Client: The target is a response regulator from an unclassified Devosia, possibly just one domain: MAAPNKRILVVEDEFMIAMHIEDTLGQLGHQVCLAADVGEARTYLDAGGIDLAIVDYHLQGSTTCGLVQRLNDLKVPFIVCSGTAGLEELGEAFQNSRFLAKPFTTDGLLAAVENAAANSH

The starting nanobody is: QVQLVESGGGLVQAGGSLRLSCAASRSLSRRWYMGWYRQAPGKQRELVADITSSGNAVYADSVKGRFTIARDNAKNTAYLQMNSLKPEDTAVYYCNAREHGRGRESLWGQGTQVTVSS

Folding the sequences together gives this model.
Amino acid sequence: MAAPNKRILVVEDEFMIAMHIEDTLGQLGHQVCLAADVGEARTYLDAGGIDLAIVDYHLQGSTTCGLVQRLNDLKVPFIVCSGTAGLEELGEAFQNSRFLAKPFTTDGLLAAVENAAANSH
Amino acid sequence: QVQLVESGGGLVQAGGSLRLSCAASRSLSRRWYMGWYRQAPGKQRELVADITSSGNAVYADSVKGRFTIARDNAKNTAYLQMNSLKPEDTAVYYCNAREHGRGRESLWGQGTQVTVSS
Repeated sequence: MAAPNKRILVVEDEFMIAMHIEDTLGQLGHQVCLAADVGEARTYLDAGGIDLAIVDYHLQGSTTCGLVQRLNDLKVPFIVCSGTAGLEELGEAFQNSRFLAKPFTTDGLLAAVENAAANSH
Repeated sequence: QVQLVESGGGLVQAGGSLRLSCAASRSLSRRWYMGWYRQAPGKQRELVADITSSGNAVYADSVKGRFTIARDNAKNTAYLQMNSLKPEDTAVYYCNAREHGRGRESLWGQGTQVTVSS
């Protein structure tokens, strides 16, 4: 609640999930950039001003390891979303990532964003 | 089939303003985003501004504070108001519309030249 409005990159190719995230965060005043693939995500990152990213672990049949490495390089905090049971089941590049399991509730999403925005772990 | 018709480009002196328009041939649902990209000679196409399905605008850092994107849903049209133009803004400007989702196409306008003379 105390966090200022953020520009949040959401990398998610399932429309209903992406729209849920956009609607939820938009209602709090955040500006959401939706990307359905790594190319679109990189376009927003290159444009600048991204404060936080929410990144699907799997995108278009592969993992988002390269994108996560870029987020780390840019020092952009991020949350990894996955239907996989937990972080220990994800690849090594993701082991220090904040995690949000699919399916998630509105409250779960908000808590994850608040935590990531308040602290850079 | 969605078609994009761009207008408003041209030659302008530094410090001047232009307003670009991009009209979609039919109403675009909530899934569609509209935006503007530009490509200067010898450079890659870059995002200028994008307006999301919720109406939130995103700007490249290089144009923030000078350019404003807006969307008129009744006219199926996006506008890019470009103020305080600089010679480095010279480029071909492309309207883009994209439907969010796996495998969905991006649609591009024909491009309109913006030339900013000193």

How does it sit, numbering each chain sequentially?

Consultant: CDR1 lies against the target's helical F15 and M19. CDR2 and the framework cover target C33, T43 and Y44, while CDR3 reaches the acidic D13 and E40. All structures and binding effects here are computed predictions, not measurements.

Client: What does D50->M in CDR2 do?

Consultant: D50 packs against target Y44 and hydrogen-bonds to it. The design ranks far lower, with no reliable pose. Methionine probably cannot replace aspartate as a compact partner for the tyrosine hydroxyl.

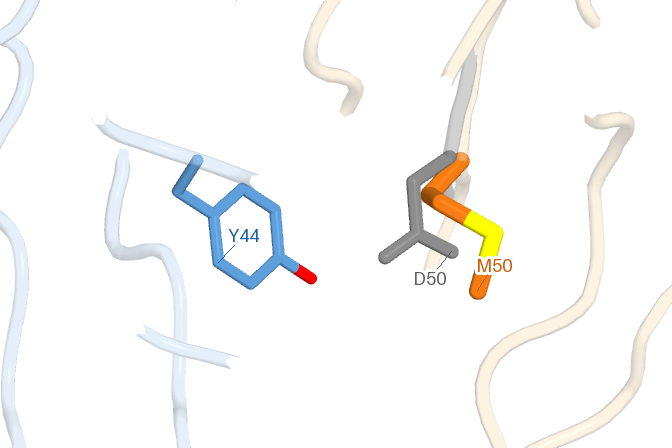
D50->M beside target Y44, overlaid on the earlier pose, with the old side chain gray, the new orange and target residues blue. The close-ups each come from a single predicted structure, whose polar contacts are dashed; the text follows the consensus of the predictions, so the two can differ.

Client: And T52->S, also in CDR2?

Consultant: T52 only grazes target E22. The ranking holds level. Serine grazes it too, while binder Y33 gains a hydrogen bond to E22 and R102 stops packing on target D13. The methyl group seems dispensable here.

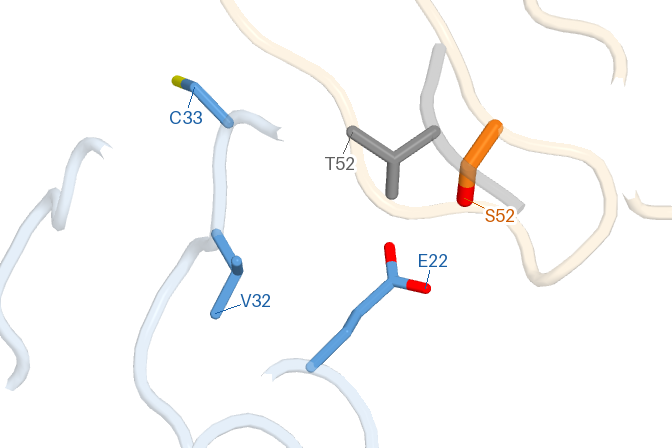
T52->S with target E22, V32 and C33.

Client: What about R31->I in CDR1?

Consultant: R31 rests on target F15. With isoleucine, the design ranks far lower and cannot be placed confidently. Branching next to the backbone may suit this loop poorly, despite isoleucine's hydrophobicity.

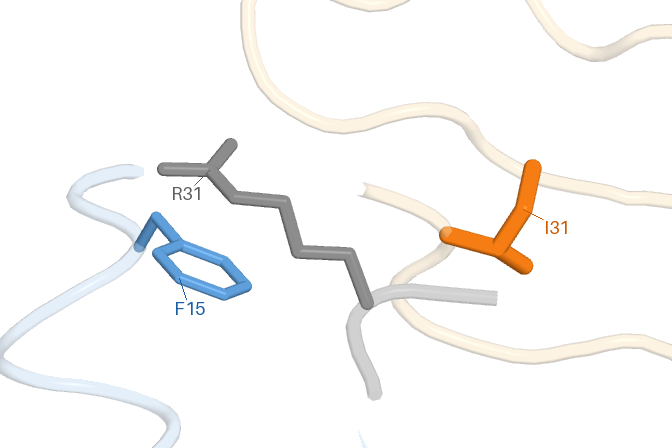
R31->I beside target F15.

Client: How does R98->Q in CDR3 fare?

Consultant: R98 forms a salt bridge with target E40 and hydrogen-bonds to Y44 and the L34 backbone. This design ranks lower, and its pose is uncertain. Glutamine can donate hydrogen bonds, but likely lacks the reach and charge this site favors.

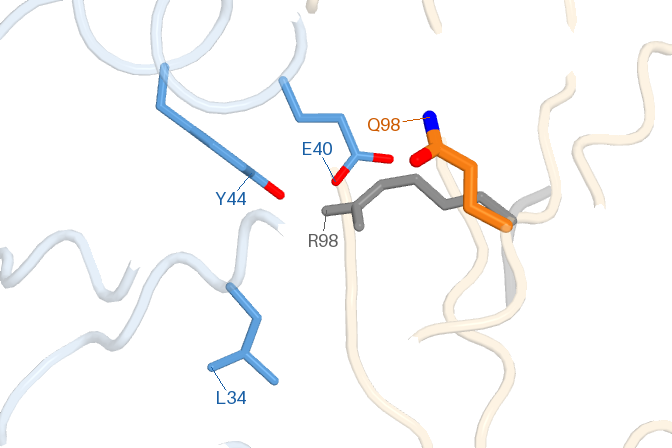
R98->Q with target L34, E40 and Y44.

Client: What happens with N56->F in CDR2?

Consultant: N56 brushes target Q31 and V32. The edit ranks far lower, leaving no dependable pose. Such light contacts explain little, though a ring may crowd the target's strand.

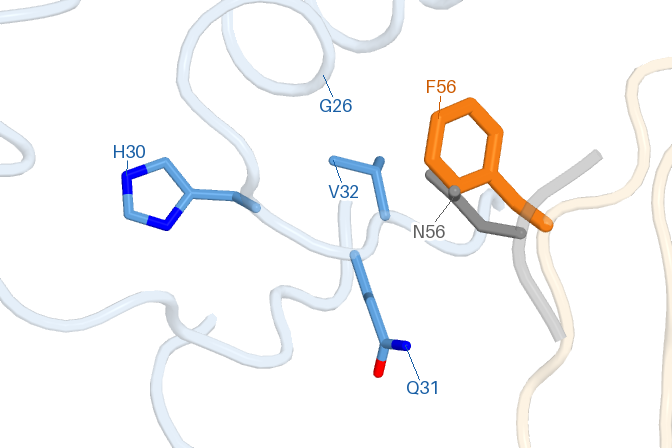
N56->F with target G26, H30, Q31 and V32.

Client: And R31->G?

Consultant: This removes the side chain lying on target F15. It ranks about even with the parent. Glycine hardly reaches F15, but binder R30 gains a salt bridge to target E22. Arginine thus looks optional, suggesting that isoleucine's shape is the earlier problem.

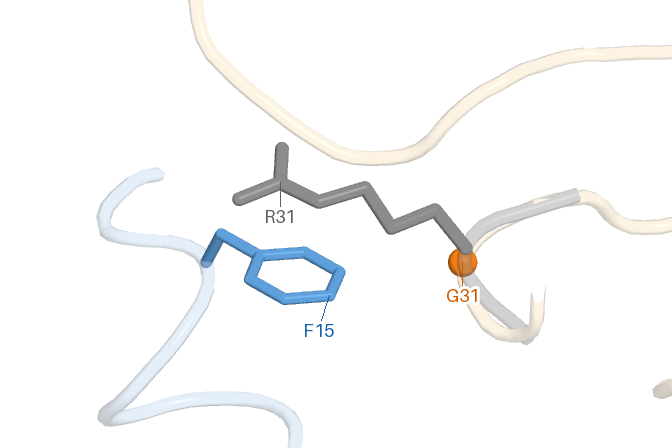
R31->G beside target F15.

Client: What does Y59->D in CDR2 do?

Consultant: Y59 makes only glancing contact with target R7. The design ranks higher and becomes the parent. D59 forms a salt bridge and a backbone hydrogen bond with R7, so charge pairing probably helps. Binder N56 and A60 now pack on target V32 and A47, respectively, although R102 lets go of target D13.

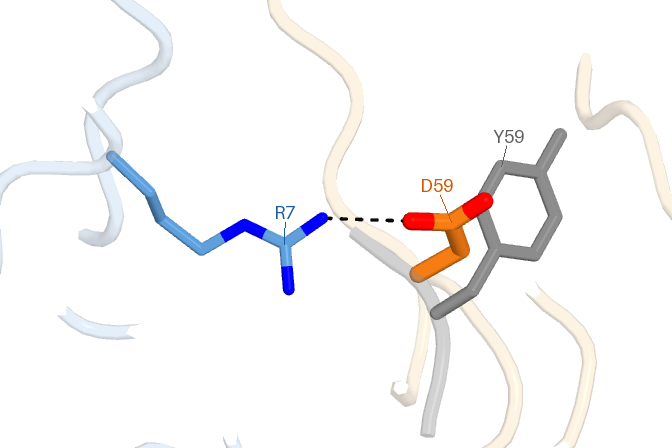
Y59->D beside target R7.

Client: What about R30->Y + H100->M?

Consultant: In CDR1, R30 packs on target F15 and M19 and pairs with E22 and D23. In CDR3, H100 sits among target F15, A18 and L34 through A36, hydrogen-bonding to the E12 backbone. Together the edits rank far lower, without a trustworthy pose. Lost charge or a lost histidine fit could be responsible; neither is isolated.

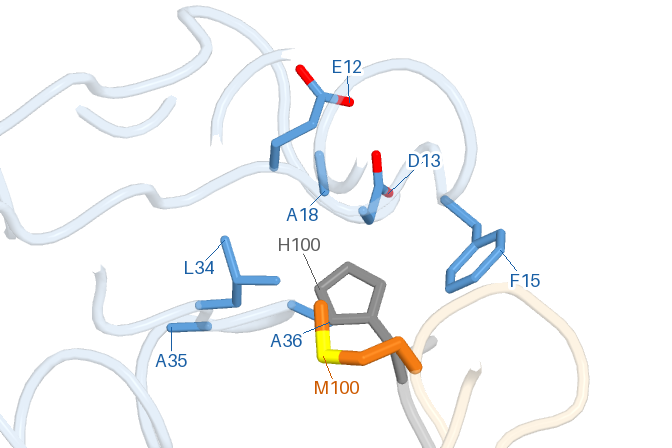
H100->M with target E12, D13, F15, A18, L34, A35 and A36.

Client: And W32->Y in CDR1?

Consultant: W32 has no persistent contact with the target. Tyrosine ranks higher and is carried forward. It makes no lasting contact either, so the effect is probably indirect, perhaps through loop shape. Binder S54 gains a hydrogen bond to target E22 and R102 regains D13. Meanwhile, R30 loses target M19 and D23, and Y33 loses a hydrogen bond to the L34 backbone.

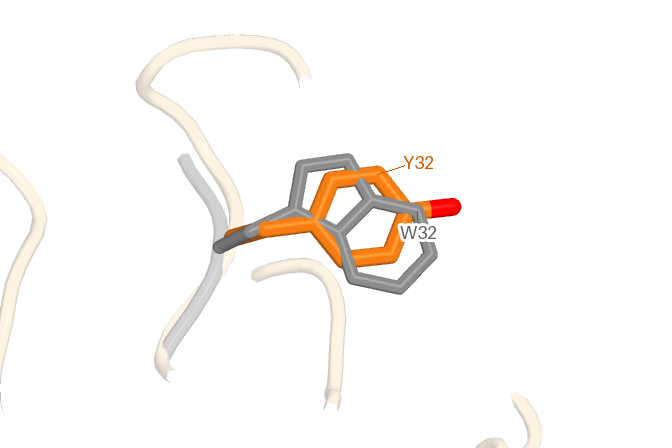
W32->Y, with no target residue near enough to draw.

Client: How does S54->P + H100->N do?

Consultant: S54, in CDR2, hydrogen-bonds to target E22. H100 bonds to the target's E12 backbone and packs on F15 and A36. The pair ranks far lower, and no convincing pose emerges. Proline removes a hydroxyl and constrains the backbone, while asparagine offers less packing surface. Either could matter.

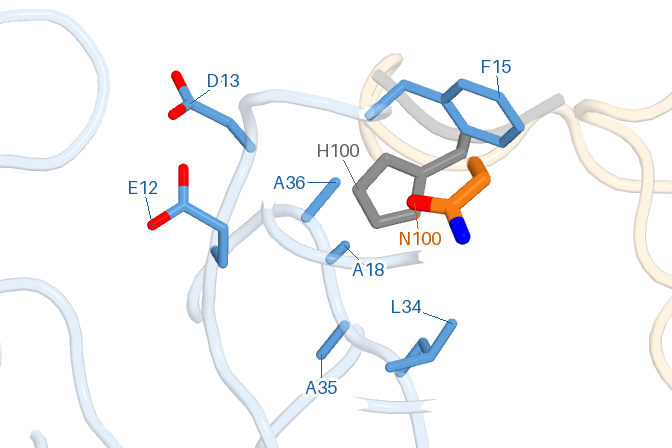
H100->N overlaid on the earlier pose, with target E12, D13, F15, A18, L34, A35 and A36.

Client: What about Y33->I + D59->Y?

Consultant: Y33, in CDR1, packs on target L34, and D59 holds the salt bridge to target R7. This combination ranks higher, making it the parent. I33 only skims L34, and Y59 retains just the backbone bond to R7. Binder H100 gains packing on target L34 and R98 on Y44. N56 trades its bond to target E22 for the H30 backbone, while Y37 loses target T43 and A57 loses Q31. A smaller residue 33 may let CDR3 settle closer, but this comparison cannot separate the edits.

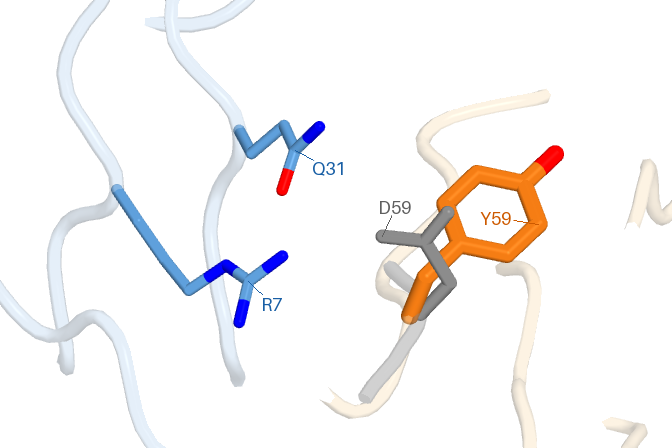
D59->Y with target R7 and Q31.

Client: And Y59->D on this parent?

Consultant: Y59 holds target R7 through a backbone hydrogen bond. Aspartate ranks higher and is kept. The salt bridge returns, as does binder A57's backbone bond to target Q31, again suggesting that charge pairing helps. This design differs from the earlier W32->Y parent only by Y33->I, so isoleucine earns credit too.

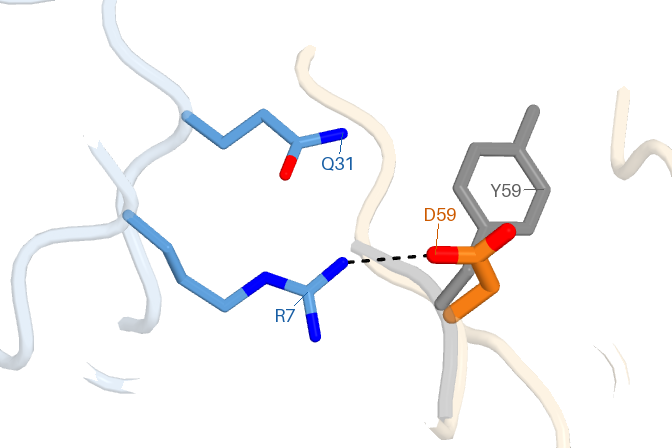
Y59->D with target R7 and Q31.

Client: What does D50->Y + G101->V do?

Consultant: D50 still packs and hydrogen-bonds with target Y44, while G101 in CDR3 lightly touches target D13 and A36. The result ranks far lower, with the pose unresolved. Losing D50 is a plausible cause, given the methionine result, but valine could also strain the loop.

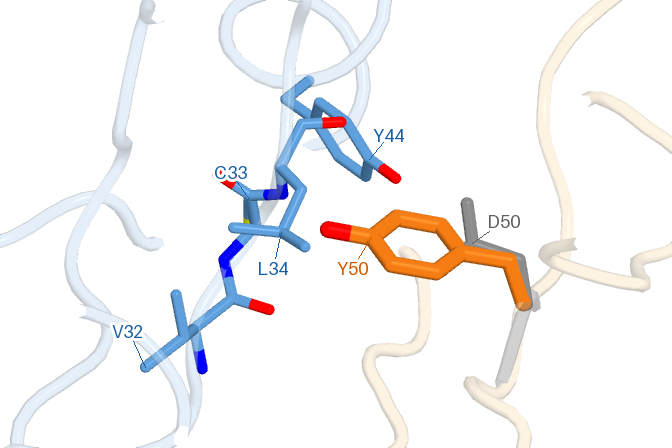
D50->Y overlaid on the earlier pose, with target V32, C33, L34 and Y44.

Client: How about R98->F?

Consultant: R98 ties together target E40, Y44 and the L34 backbone. Phenylalanine ranks far lower. It packs on E40 but loses the salt bridge and hydrogen bonds, although binder Y37 regains target T43. As with glutamine, the site seems to need a long, positively charged donor.

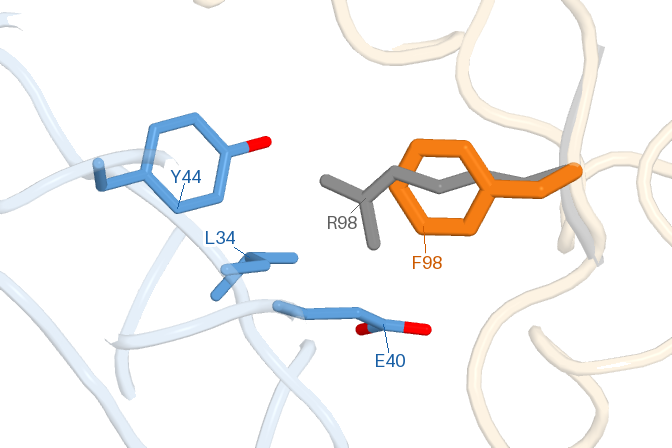
R98->F with target L34, E40 and Y44.

Client: And R30->E?

Consultant: In this parent, R30 packs on target F15 and M19. The design ranks roughly the same, so the parent stays. Glutamate keeps only F15. With no salt bridge here to lose, charge apparently matters little.

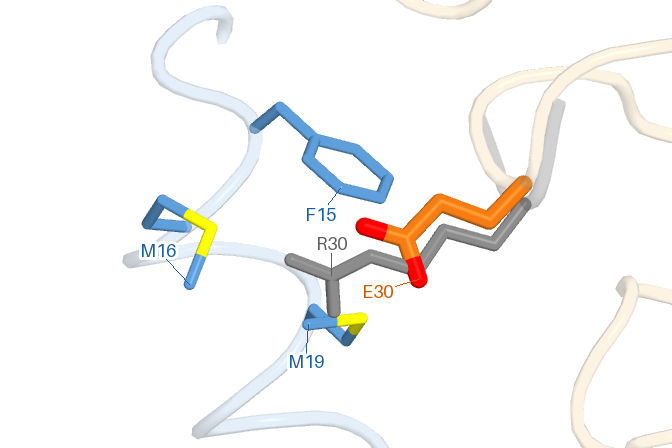
R30->E with target F15, M16 and M19.

Client: What about T52->N + D59->Y?

Consultant: T52 now packs and hydrogen-bonds with target E22, and D59 pairs with target R7. The two edits rank lower. N52 keeps the hydrogen bond without the packing, and Y59 gives up the salt bridge. Binder N56 replaces S54 in bonding to E22 but stops packing on target V32, and V58 loses R7. Tyrosine at 59 already ranks below aspartate by itself, so asparagine's share is unclear.

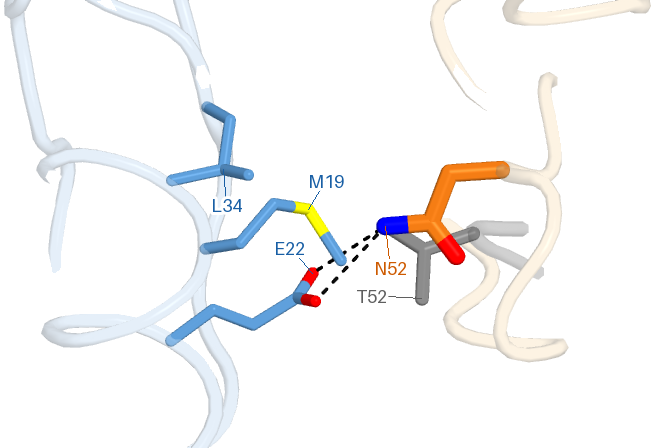
T52->N with target M19, E22 and L34.

Client: And V58->F in CDR2?

Consultant: V58 packs on target R7, C33 and Y44. The ranking is essentially unchanged, and valine stays. The ring keeps those contacts and adds target A47 and I50, but binder S54 loses its bond to target E22. There seems to be room for bulk, with no net benefit.

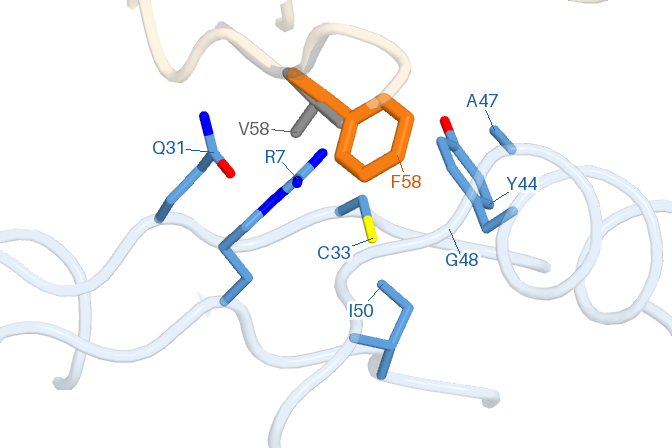
V58->F with target R7, Q31, C33, Y44, A47, G48 and I50.

Client: Which design is best overall?

Consultant: The one carrying W32->Y + Y33->I + Y59->D ranks far higher than the start and has a confidently predicted interface: QVQLVESGGGLVQAGGSLRLSCAASRSLSRRYIMGWYRQAPGKQRELVADITSSGNAVDADSVKGRFTIARDNAKNTAYLQMNSLKPEDTAVYYCNAREHGRGRESLWGQGTQVTVSS

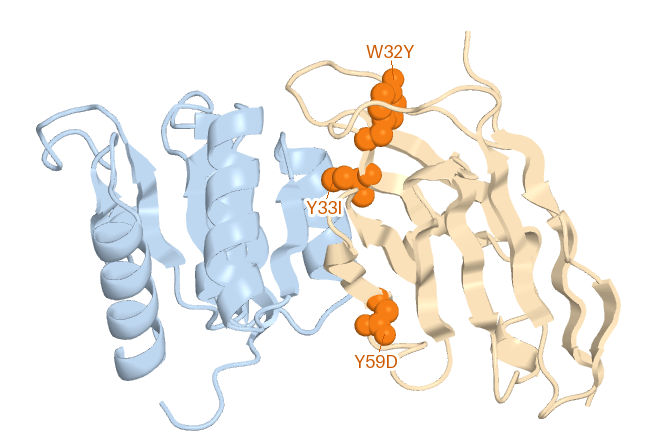
The whole final complex, with the target pale blue, the binder pale orange and side chains that differ from the start as orange spheres.

Client: What does this target want from a binder?

Consultant: The predictions favor charged partners in specific places: R98 against target E40, Y44 and the L34 backbone, D50 against Y44, and D59 against R7. Small polar residues at binder positions 52, 54 and 56 line target E22 and the strand around V32, while either valine or phenylalanine at 58 covers C33 and Y44. H100 fits between target F15 and L34 and looks worth keeping, though it is never changed alone.

In CDR1, the predictions prefer tyrosine to tryptophan at 32 and isoleucine to tyrosine at 33, although neither makes a substantial contact. Glutamate at 30 and glycine at 31 are tolerated. They argue against isoleucine at 31, phenylalanine at 56, and giving up the charged side chains at 50, 59 or 98.